# Antibody Swaps Against a PadR Family Regulator

The target is a PadR family transcriptional regulator from Chryseolinea soli. The site under study spans helices, strands and connecting loops, and mixes charged side chains with aromatic ones. The binder is an antibody Fv with a heavy and a light chain.

Target sequence: MKGYIGEFEELVLLTIASLGEDAYGVSIKEDIEKRSDRSISIGALHSTITRLEEKGLIKSWLGEPTQERGGRRKRFFEITHQGKLSLHHIKDLRDELWKLSRTALSLAK

Starting design: VH: EVQLVESGGGLVQPGGSLRLSCAASEFTLSSYGMSWVRQAPGKGLEWVSVIRRYGNTSYADSVKGRFTISRDNSKNTLYLQMNSLRAEDTGVYYCARIDRFSEDYWGQGTLVTVSS VL: DIQMTQSPSSLSASVGDRVTITCQASQDIGRSLNWYQQKPGKAPKLLIFDGSTLQTGVPSRFSASGSGTDFTFTISSLQPEDIATYYCHQYYHGRRTFGQGTRLEIK

Predicted complex (target, then binder):
């Protein structure tokens, strides 16, 4: 039932998975902007992360305080098992549709 | 091929300071996490510090507040500033590259001896 | 910090023997575990990452398995060049902790 996620939610979720232990607000934003050539607002990213947490697709943990952050702890994210299942479902559906659409989507003339 | 070369080790008295350097070649240092790992004579490996790809740092409790990991991307070099050195800081210090999760390339190490 | 306990601390075996080293984490770390080999006087070398994946160029006689808290590293047929100390290493939630090491010697 709760299997659907939007395009940007999927992008953020994949990015969190790819960053491993280095997934936090700044790193997620920078990585997406470098890979996709998109400009992303902090507000849009924060809202998306909140929705992913509410859906149980990611969870968070607090890193150690650093002097770079005035002693504040950085909040890190990691993908959950449910998050992994959601990504696999989306991928499998897309893979199936690409196979069925091979002729129609061919760029050869 | 990927190479990491540590330097800056030596003999220092307790309370003194040293700065270790790790020169990286054949890869862009800022594209990876980097760590310092030390080994006391005859003992096992001990993680010291990490700087992650996007700049987040962490330290072992035994060195927190005394050691600072940093990097200079223009020189492709990792640093470890070690202050308030103690006898238990004696050991070989390795720098290592982290490919997402794992130290996949290591330097040969530089010896630090803290002794009066 | 997550404590990593290796067993045994040292071990002697003959060429051709099957060697098994275990590592136990003080909490569930999933598959966030690496295995390293350190030969005398040399820097450590990554053998296995992500719990069981063999690093490129590492001989297939090396293998590992496990998840959660209990992990096993195996050399299926010990060779003379495998004299080394072996370390497990966890990286769960950004802290990086080594086991105390297992020294392997040839009889």
């Amino acid at each position: 039932m709760k299997g659907y996620i939007g395009e940007f939610e999927e992008l953020v979720l994949l990015t969190i998975a790819s960053l491993g232990e280095d997934a936090y607000g700044v790193s997620i934003k920078e990585d997406i902007e470098k890979r996709s050539d998109r400009s992303i607002s902090i507000g849009a990213l924060h809202s998306t992360i909140t929705r992913l947490e509410e859906k149980g697709l990611i969870k968070s943990w607090l890193g150690e305080p650093t002097q770079e952050r005035g002693g504040r702890r950085k909040r890190f994210f990691e993908i959950t098992h449910q998050g992994k299942l959601s990504l696999h479902h989306i991928k499998d559906l897309r893979d199936e549709l690409w196979k069925l659409s091979r002729t129609a989507l061919s760029l050869a003339k | 091929e990927v190479q990491l070369v540590e330097s800056g080790g030596g003999l220092v008295q307790p309370g003194g300071s040293l700065r270790l350097s790790c020169a990286a070649s054949e890869f862009t240092l800022s594209s990876y996490g980097m760590s310092w790992v030390r080994q006391a004579p005859g003992k096992g490996l001990e993680w010291v510090s990490v700087i992650r790809r996007y700049g987040n740092t962490s330290y072992a409790d035994s060195v927190k507040g005394r050691f600072t990991i940093s990097r200079d991307n223009s020189k492709n070099t990792l640093y470890l500033q070690m202050n308030s050195l103690r006898a238990e800081d004696t050991g070989v210090y390795y720098c290592a590259r982290i490919d997402r999760f794992s130290e996949d390339y290591w330097g040969q190490g530089t010896l630090v001896t803290v002794s009066s | 910090d997550i404590q990593m306990t290796q067993s045994p601390s040292s071990l002697s075996a003959s060429v051709g023997d099957r060697v098994t080293i275990t590592c136990q984490a003080s909490q569930d770390i999933g598959r966030s575990l690496n295995w390293y080999q350190q030969k005398p006087g040399k820097a450590p070398k990554l053998l296995i990452f992500d719990g069981s994946t063999l690093q490129t160029g590492v001989p297939s006689r090396f293998s590992a398995s496990g998840s959660g808290t209990d992990f096993t590293f195996t050399i299926s047929s010990l060779q003379p060049e495998d004299i080394a100390t072996y370390y497990c290493h966890q990286y769960y939630h950004g802290r990086r902790t080594f086991g105390q090491g297992t020294r392997l010697e040839i009889k």

All structures are computed, and each effect comes from comparing predicted interfaces, with nothing measured. Numbering runs sequentially along each chain and follows no antibody scheme. Each trial makes one swap in the working design, the best so far, and is judged against it.

## 1. Light Y91L

The modeled complex suggests that light Y91L, in CDR-L3, leaves binding about the same. Tyrosine only grazes target Glu21, and the smaller leucine does likewise, so the aromatic ring appears dispensable. Heavy Phe101 loses its packing against target Gly20 at no evident cost. The swap is not kept.

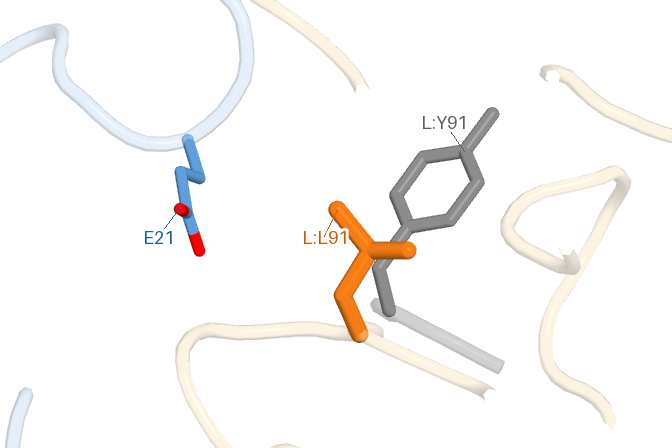
Light Y91L beside target Glu21, with the old side chain gray, the new one orange and target residues blue. In every panel, a dashed line is a polar contact in that particular model; only those that persist from model to model count as bonds in the text.

## 2. Heavy G55K

Should the binder carry heavy G55K, in CDR-H2, its predicted affinity holds steady. Glycine brushes target Tyr24, whereas lysine finds no lasting partner, and neighboring heavy Asn56 stops packing against Tyr24. The added charge seems to have nothing to act on. Glycine stays.

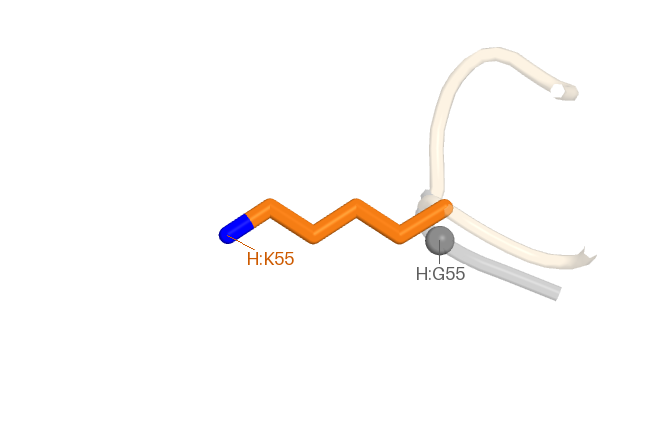
Heavy G55K, with no target residue near enough to be drawn.

## 3. Light R95Y

As a result of light R95Y, in CDR-L3, computed affinity is essentially unchanged. Arginine forms a salt bridge with target Glu64, and tyrosine packs against the same residue instead. Either the packing compensates or the charge pair contributes little, as is common for solvent-exposed salt bridges. Arginine is retained.

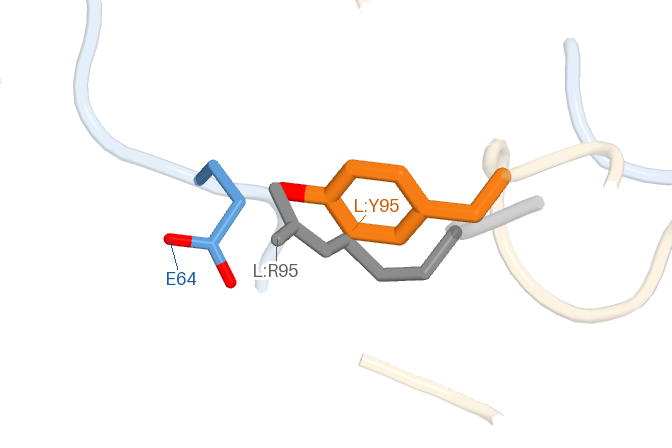
Light R95Y beside target Glu64.

## 4. Heavy Y54T

After heavy Y54T, in CDR-H2, the binder is expected to bind far more loosely. Tyrosine lies against target Leu19, Ser27, Glu30 and Asp31, and makes hydrogen bonds with Asp31 and, through backbone, with Asp22 and Tyr24. The threonine variant cannot be placed reliably on the target. Its short, branched side chain probably cannot cover the surface that the ring spans. The swap is discarded.

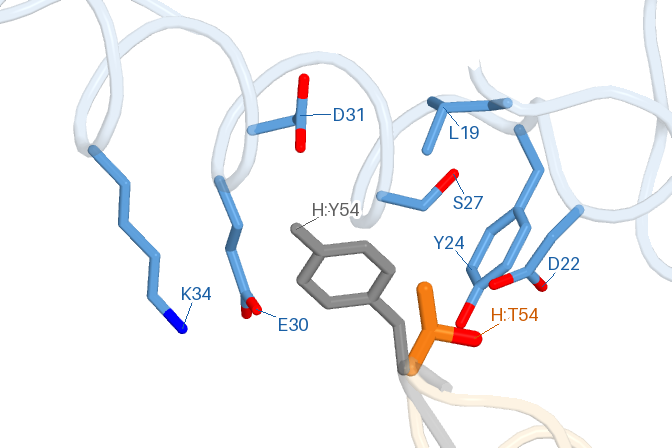
Heavy Y54T laid onto the earlier design's pose, with target Leu19, Asp22, Tyr24, Ser27, Glu30, Asp31 and Lys34.

## 5. Heavy N56G

The model suggests that heavy N56G, in CDR-H2, loosens binding greatly. Asparagine rests against target Tyr24, Lys74 and Phe76 and hydrogen-bonds to Lys74. With glycine, no dependable binding arrangement emerges. Removing the side chain forfeits these contacts and may also make the loop too flexible. Asparagine stays.

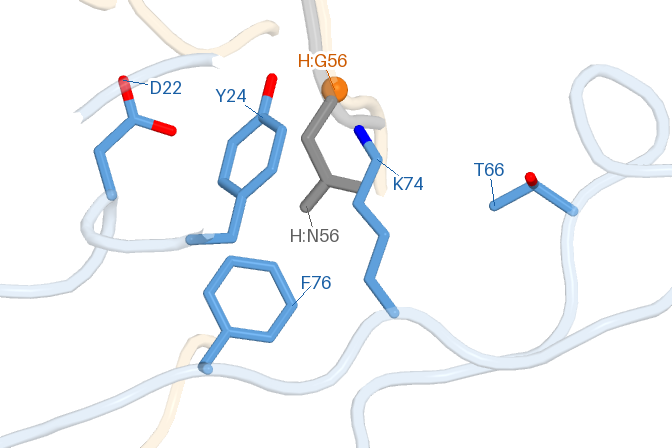
Heavy N56G near target Asp22, Tyr24, Thr66, Lys74 and Phe76.

## 6. Heavy T57N

With heavy T57N, in CDR-H2, affinity is predicted to stay level. Threonine only skims target Thr66 and Glu68, and asparagine keeps no stable contact. Elsewhere, heavy Tyr54 gains packing against target Asp22, heavy Asn56 loses it against target Tyr24, and light His93 loses its hydrogen bond to target Glu78. These shifts have no clear net effect, and the starting sequence remains the working design.

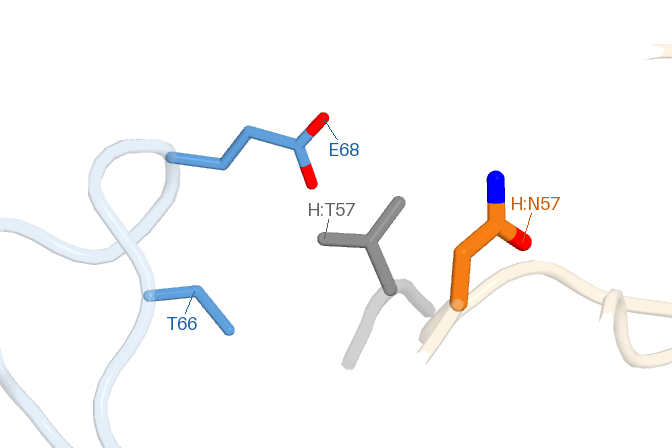
Heavy T57N beside target Thr66 and Glu68.

## 7. Light Y91M

As a result of light Y91M, predicted affinity increases. Methionine packs against target Glu21, which tyrosine only grazes. Its flexible, unbranched chain may reach the glutamate's carbon stem more easily than tyrosine or leucine can.

The heavy chain also shifts. Arg100 gains a hydrogen bond to the backbone of target Ser18, and Arg53 approaches the like-charged target Lys34. Tyr54 packs against target Tyr24 but gives up target Leu19 and its hydrogen bond to target Asp31, while Arg52 stops packing against target Asp22. The gain may therefore not be purely local. The swap enters the working design.

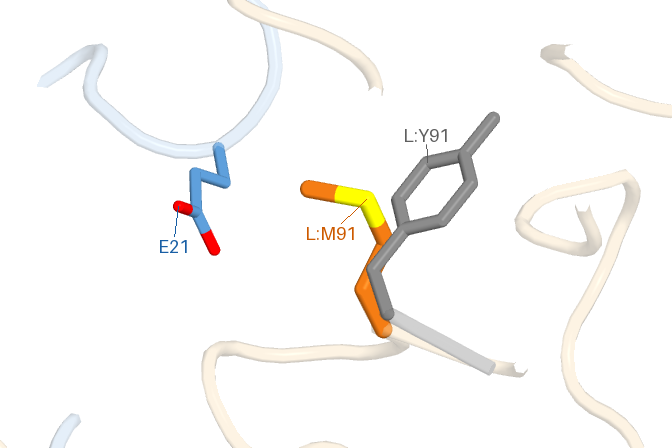
Light Y91M beside target Glu21.

## 8. Light H93K

After light H93K, in CDR-L3, the binder is predicted to bind much more weakly. Histidine packs against target Trp61 and hydrogen-bonds to target Glu78, both on strands. The lysine variant has no trustworthy docked position. Although lysine could in principle pair with the glutamate, a compact ring seems better suited to serving both partners. Histidine is retained.

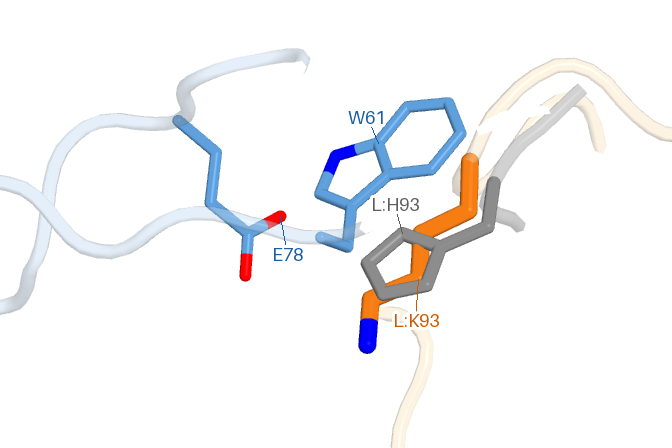
Light H93K beside target Trp61 and Glu78.

## 9. Heavy Y54R

The modeled complex suggests that heavy Y54R weakens binding sharply. In the working design, tyrosine packs against target Tyr24, Ser27 and Glu30, with a backbone hydrogen bond to Tyr24. With arginine, the placement of the binder becomes uncertain. Arginine has the length that threonine lacks, which suggests that the ring's shape matters as well as reach. The swap is dropped.

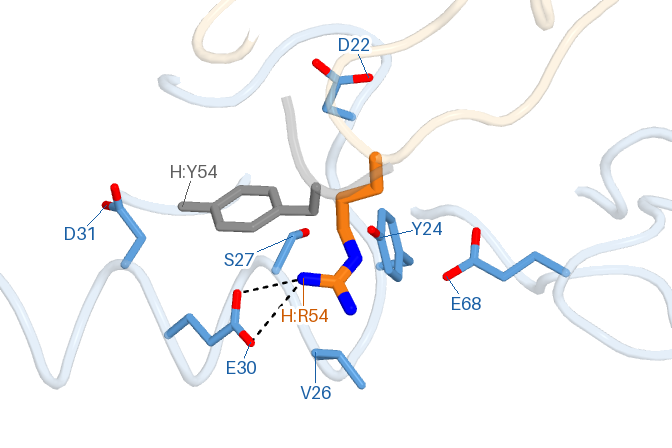
Heavy Y54R among target Asp22, Tyr24, Val26, Ser27, Glu30, Asp31 and Glu68.

## 10. Light R31H

Should the binder carry light R31H, in CDR-L1, its expected affinity barely moves. Arginine sits near the like-charged target Lys84, and the mostly neutral histidine makes only glancing contact there. Any repulsion relieved is apparently too weak to matter. Arginine stays.

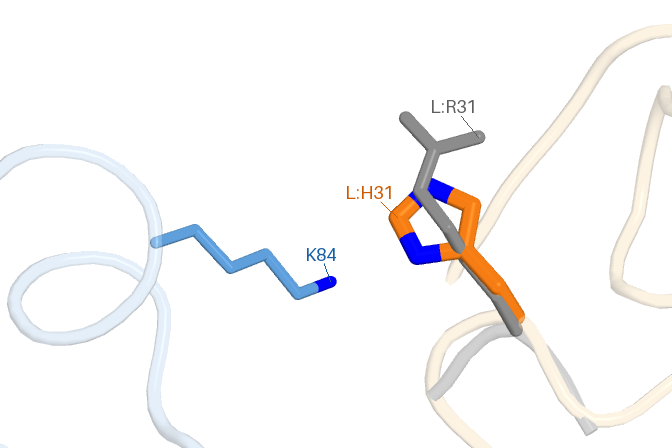
Light R31H beside target Lys84.

## 11. Heavy R100K

As a result of heavy R100K, in CDR-H3, modeled affinity holds. Arginine packs against target Ser18 and Leu19, hydrogen-bonds to the backbones of Ser18 and Glu21, and forms a salt bridge with Asp31, near the like-charged Arg35. Lysine keeps only the packing against Ser18.

Meanwhile, heavy Arg52 regains target Asp22, and heavy Tyr54 trades its packing against target Tyr24 for target Leu19 and Asp31. Light Met91 stops packing against target Glu21, so that contact alone may not account for methionine's benefit. The recovered contacts may offset the losses, but the balance is unclear. The swap is not adopted.

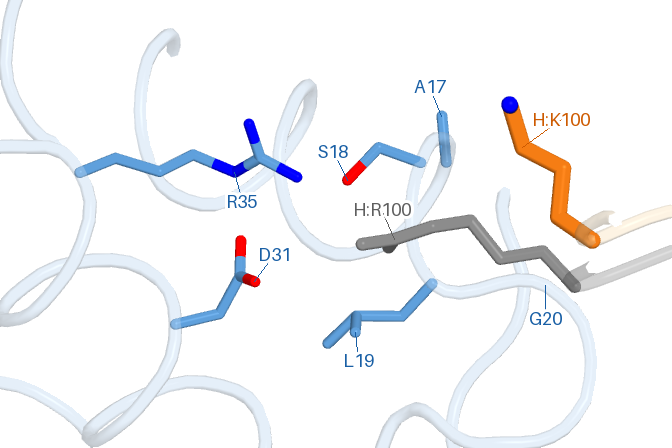
Heavy R100K among target Ala17, Ser18, Leu19, Gly20, Asp31 and Arg35.

## 12. Light G94L

After light G94L, in CDR-L3, predicted binding is far looser. Glycine lightly touches target Glu21 and Trp61, and the leucine variant settles into no reliable pose. Such faint contacts do not explain the loss. There may be no room for a side chain, or the loop may need backbone angles that favor glycine. The swap is discarded.

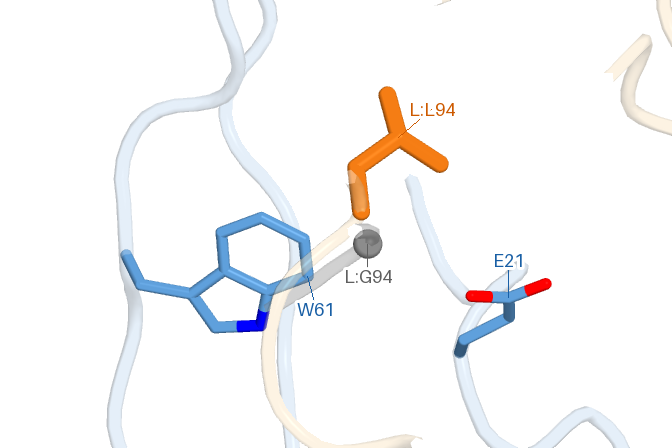
Light G94L laid onto the earlier design's pose, with target Glu21 and Trp61.

## 13. Light G94Y

The model suggests that light G94Y also loosens binding greatly. Tyrosine could in principle stack against target Trp61, which glycine merely brushes, but the complex is no longer predicted with confidence. Aliphatic and aromatic replacements fare alike, consistent with a limit of space or backbone geometry. Glycine remains.

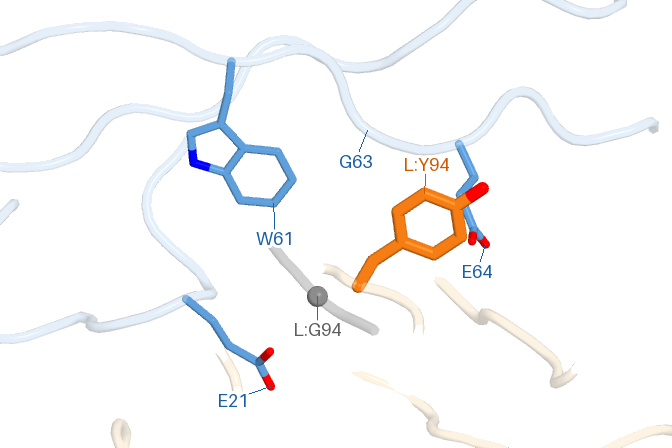
Light G94Y laid onto the earlier design's pose, with target Glu21, Trp61, Gly63 and Glu64.

## 14. Light R96V

With light R96V, in CDR-L3, affinity is expected to fall steeply. Arginine forms a salt bridge with target Glu21, while short, nonpolar valine leaves the binder without a well-defined position. Unlike the charge pair at light position 95, this one appears important, although the swap removes length as well as charge. Arginine is retained.

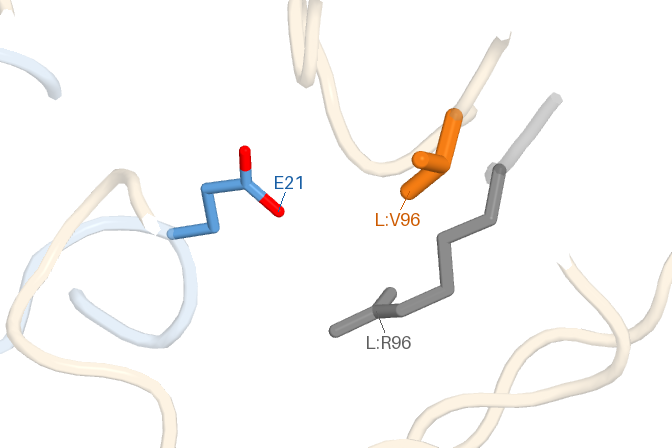
Light R96V beside target Glu21.

## 15. Heavy N56D

As a result of heavy N56D, computed affinity increases. In the current working design, asparagine only grazes target Lys74 and Phe76. Aspartate packs against both and forms a salt bridge with Lys74. It plausibly helps by keeping the bulk that glycine lacks while adding a complementary charge.

Heavy Tyr54 switches its backbone hydrogen bond from target Tyr24 to Lys74, and heavy Arg100 loses its packing against target Ser18. The swap joins light Y91M in the working design.

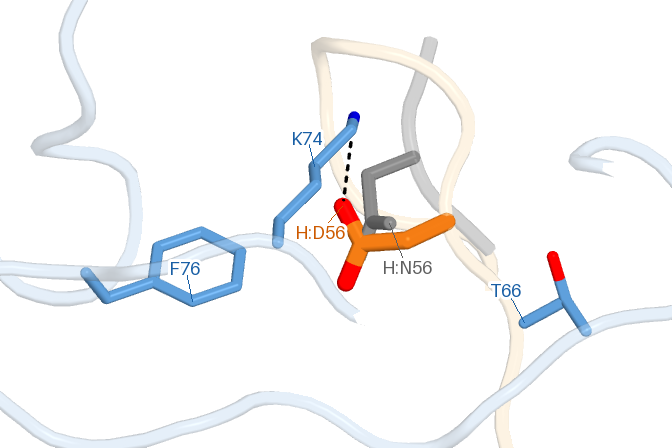
Heavy N56D near target Thr66, Lys74 and Phe76.

## 16. Heavy Y54R

After heavy Y54R, now alongside heavy Asp56, the binder is again predicted to bind far more loosely. Tyrosine packs against target Asp22, Tyr24 and Ser27, with a backbone hydrogen bond to Lys74. This time arginine has a defined position, packing against and hydrogen-bonding to Tyr24 and forming a salt bridge with Glu30. These polar contacts apparently cannot replace the ring's fit. Tyrosine stays.

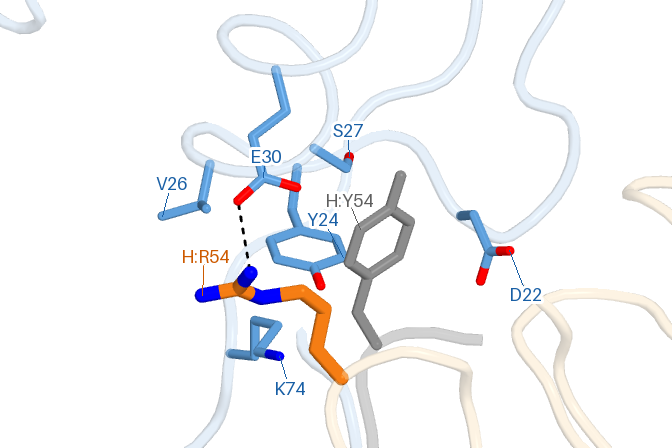
Heavy Y54R among target Asp22, Tyr24, Val26, Ser27, Glu30 and Lys74.

## 17. Light H93K

The modeled complex suggests that light H93K loosens binding in this background too, though less severely than in trial 8. Lysine preserves the packing against target Trp61, but loses histidine's hydrogen bond to target Glu78 and forms no salt bridge in its place. Geometry again seems to count for more than charge. The swap is not kept.

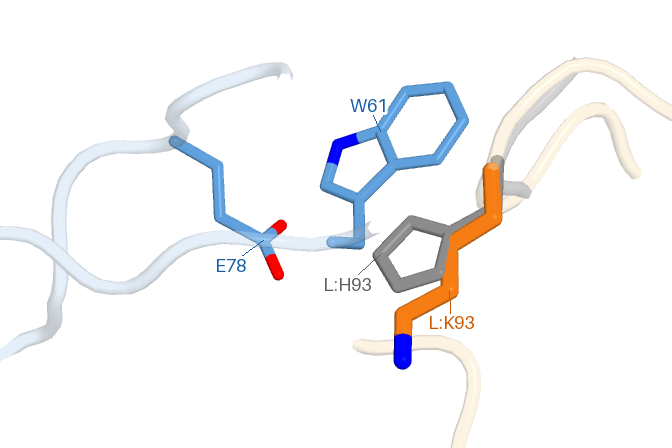
Light H93K with target Trp61 and Glu78.

## 18. Heavy S58W

Should the binder carry heavy S58W, in CDR-H2, its predicted affinity rises. Serine hydrogen-bonds to target Glu64, whereas tryptophan packs against target Trp61, Gly63, Glu64 and Phe76. The broad indole ring probably helps by covering an aromatic patch beyond serine's reach.

Heavy Arg52 gains a salt bridge with target Asp22. Heavy Asp56 moves its salt bridge from target Lys74 to Arg69, and heavy Tyr54 loses its backbone bond to Lys74. The swap is carried forward.

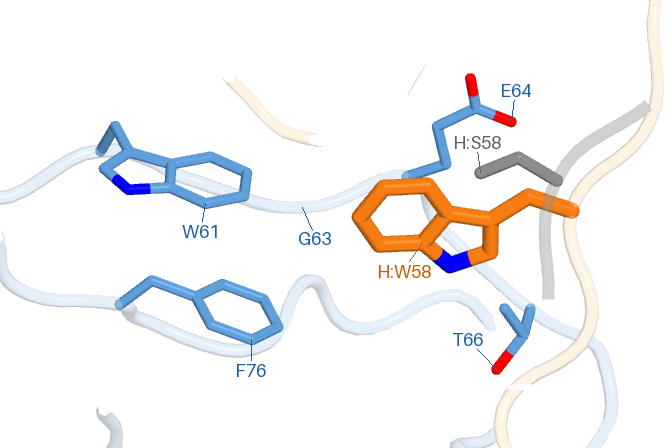
Heavy S58W among target Trp61, Gly63, Glu64, Thr66 and Phe76.

## What the target wants from a binder

The best design combines light Y91M, heavy N56D and heavy S58W. It is predicted to bind far better than the starting design, and its interface is modeled with moderate confidence.

Final design: VH: EVQLVESGGGLVQPGGSLRLSCAASEFTLSSYGMSWVRQAPGKGLEWVSVIRRYGDTWYADSVKGRFTISRDNSKNTLYLQMNSLRAEDTGVYYCARIDRFSEDYWGQGTLVTVSS VL: DIQMTQSPSSLSASVGDRVTITCQASQDIGRSLNWYQQKPGKAPKLLIFDGSTLQTGVPSRFSASGSGTDFTFTISSLQPEDIATYYCHQMYHGRRTFGQGTRLEIK

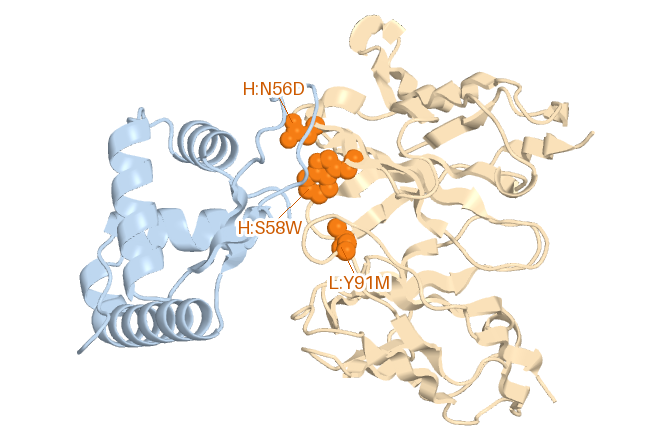
The final complex, with the target pale blue, the binder pale orange and side chains that differ from the start as orange spheres.

The predictions favor an interface carried by CDR-H2 and CDR-L3. In the heavy chain, they favor tyrosine at 54 against target Tyr24 and Glu30, aspartate at 56 near target Lys74 and Arg69, and a large aromatic at 58 over target Trp61 and Phe76. In the light chain, they favor flexible methionine at 91 and positive arginine at 96, both at target Glu21, along with histidine at 93 between target Trp61 and Glu78, and glycine at 94.

Heavy positions 55, 57 and 100 and light positions 31 and 95 each tolerate the one replacement tried, without gain. Heavy Arg52 and Phe101 also contact the target but remain untested.

The predictions argue against replacing the rings at heavy 54 or light 93, even with a positive side chain near a target glutamate. They also disfavor stripping the side chain from heavy 56, adding bulk at light 94 and making light 96 short and nonpolar.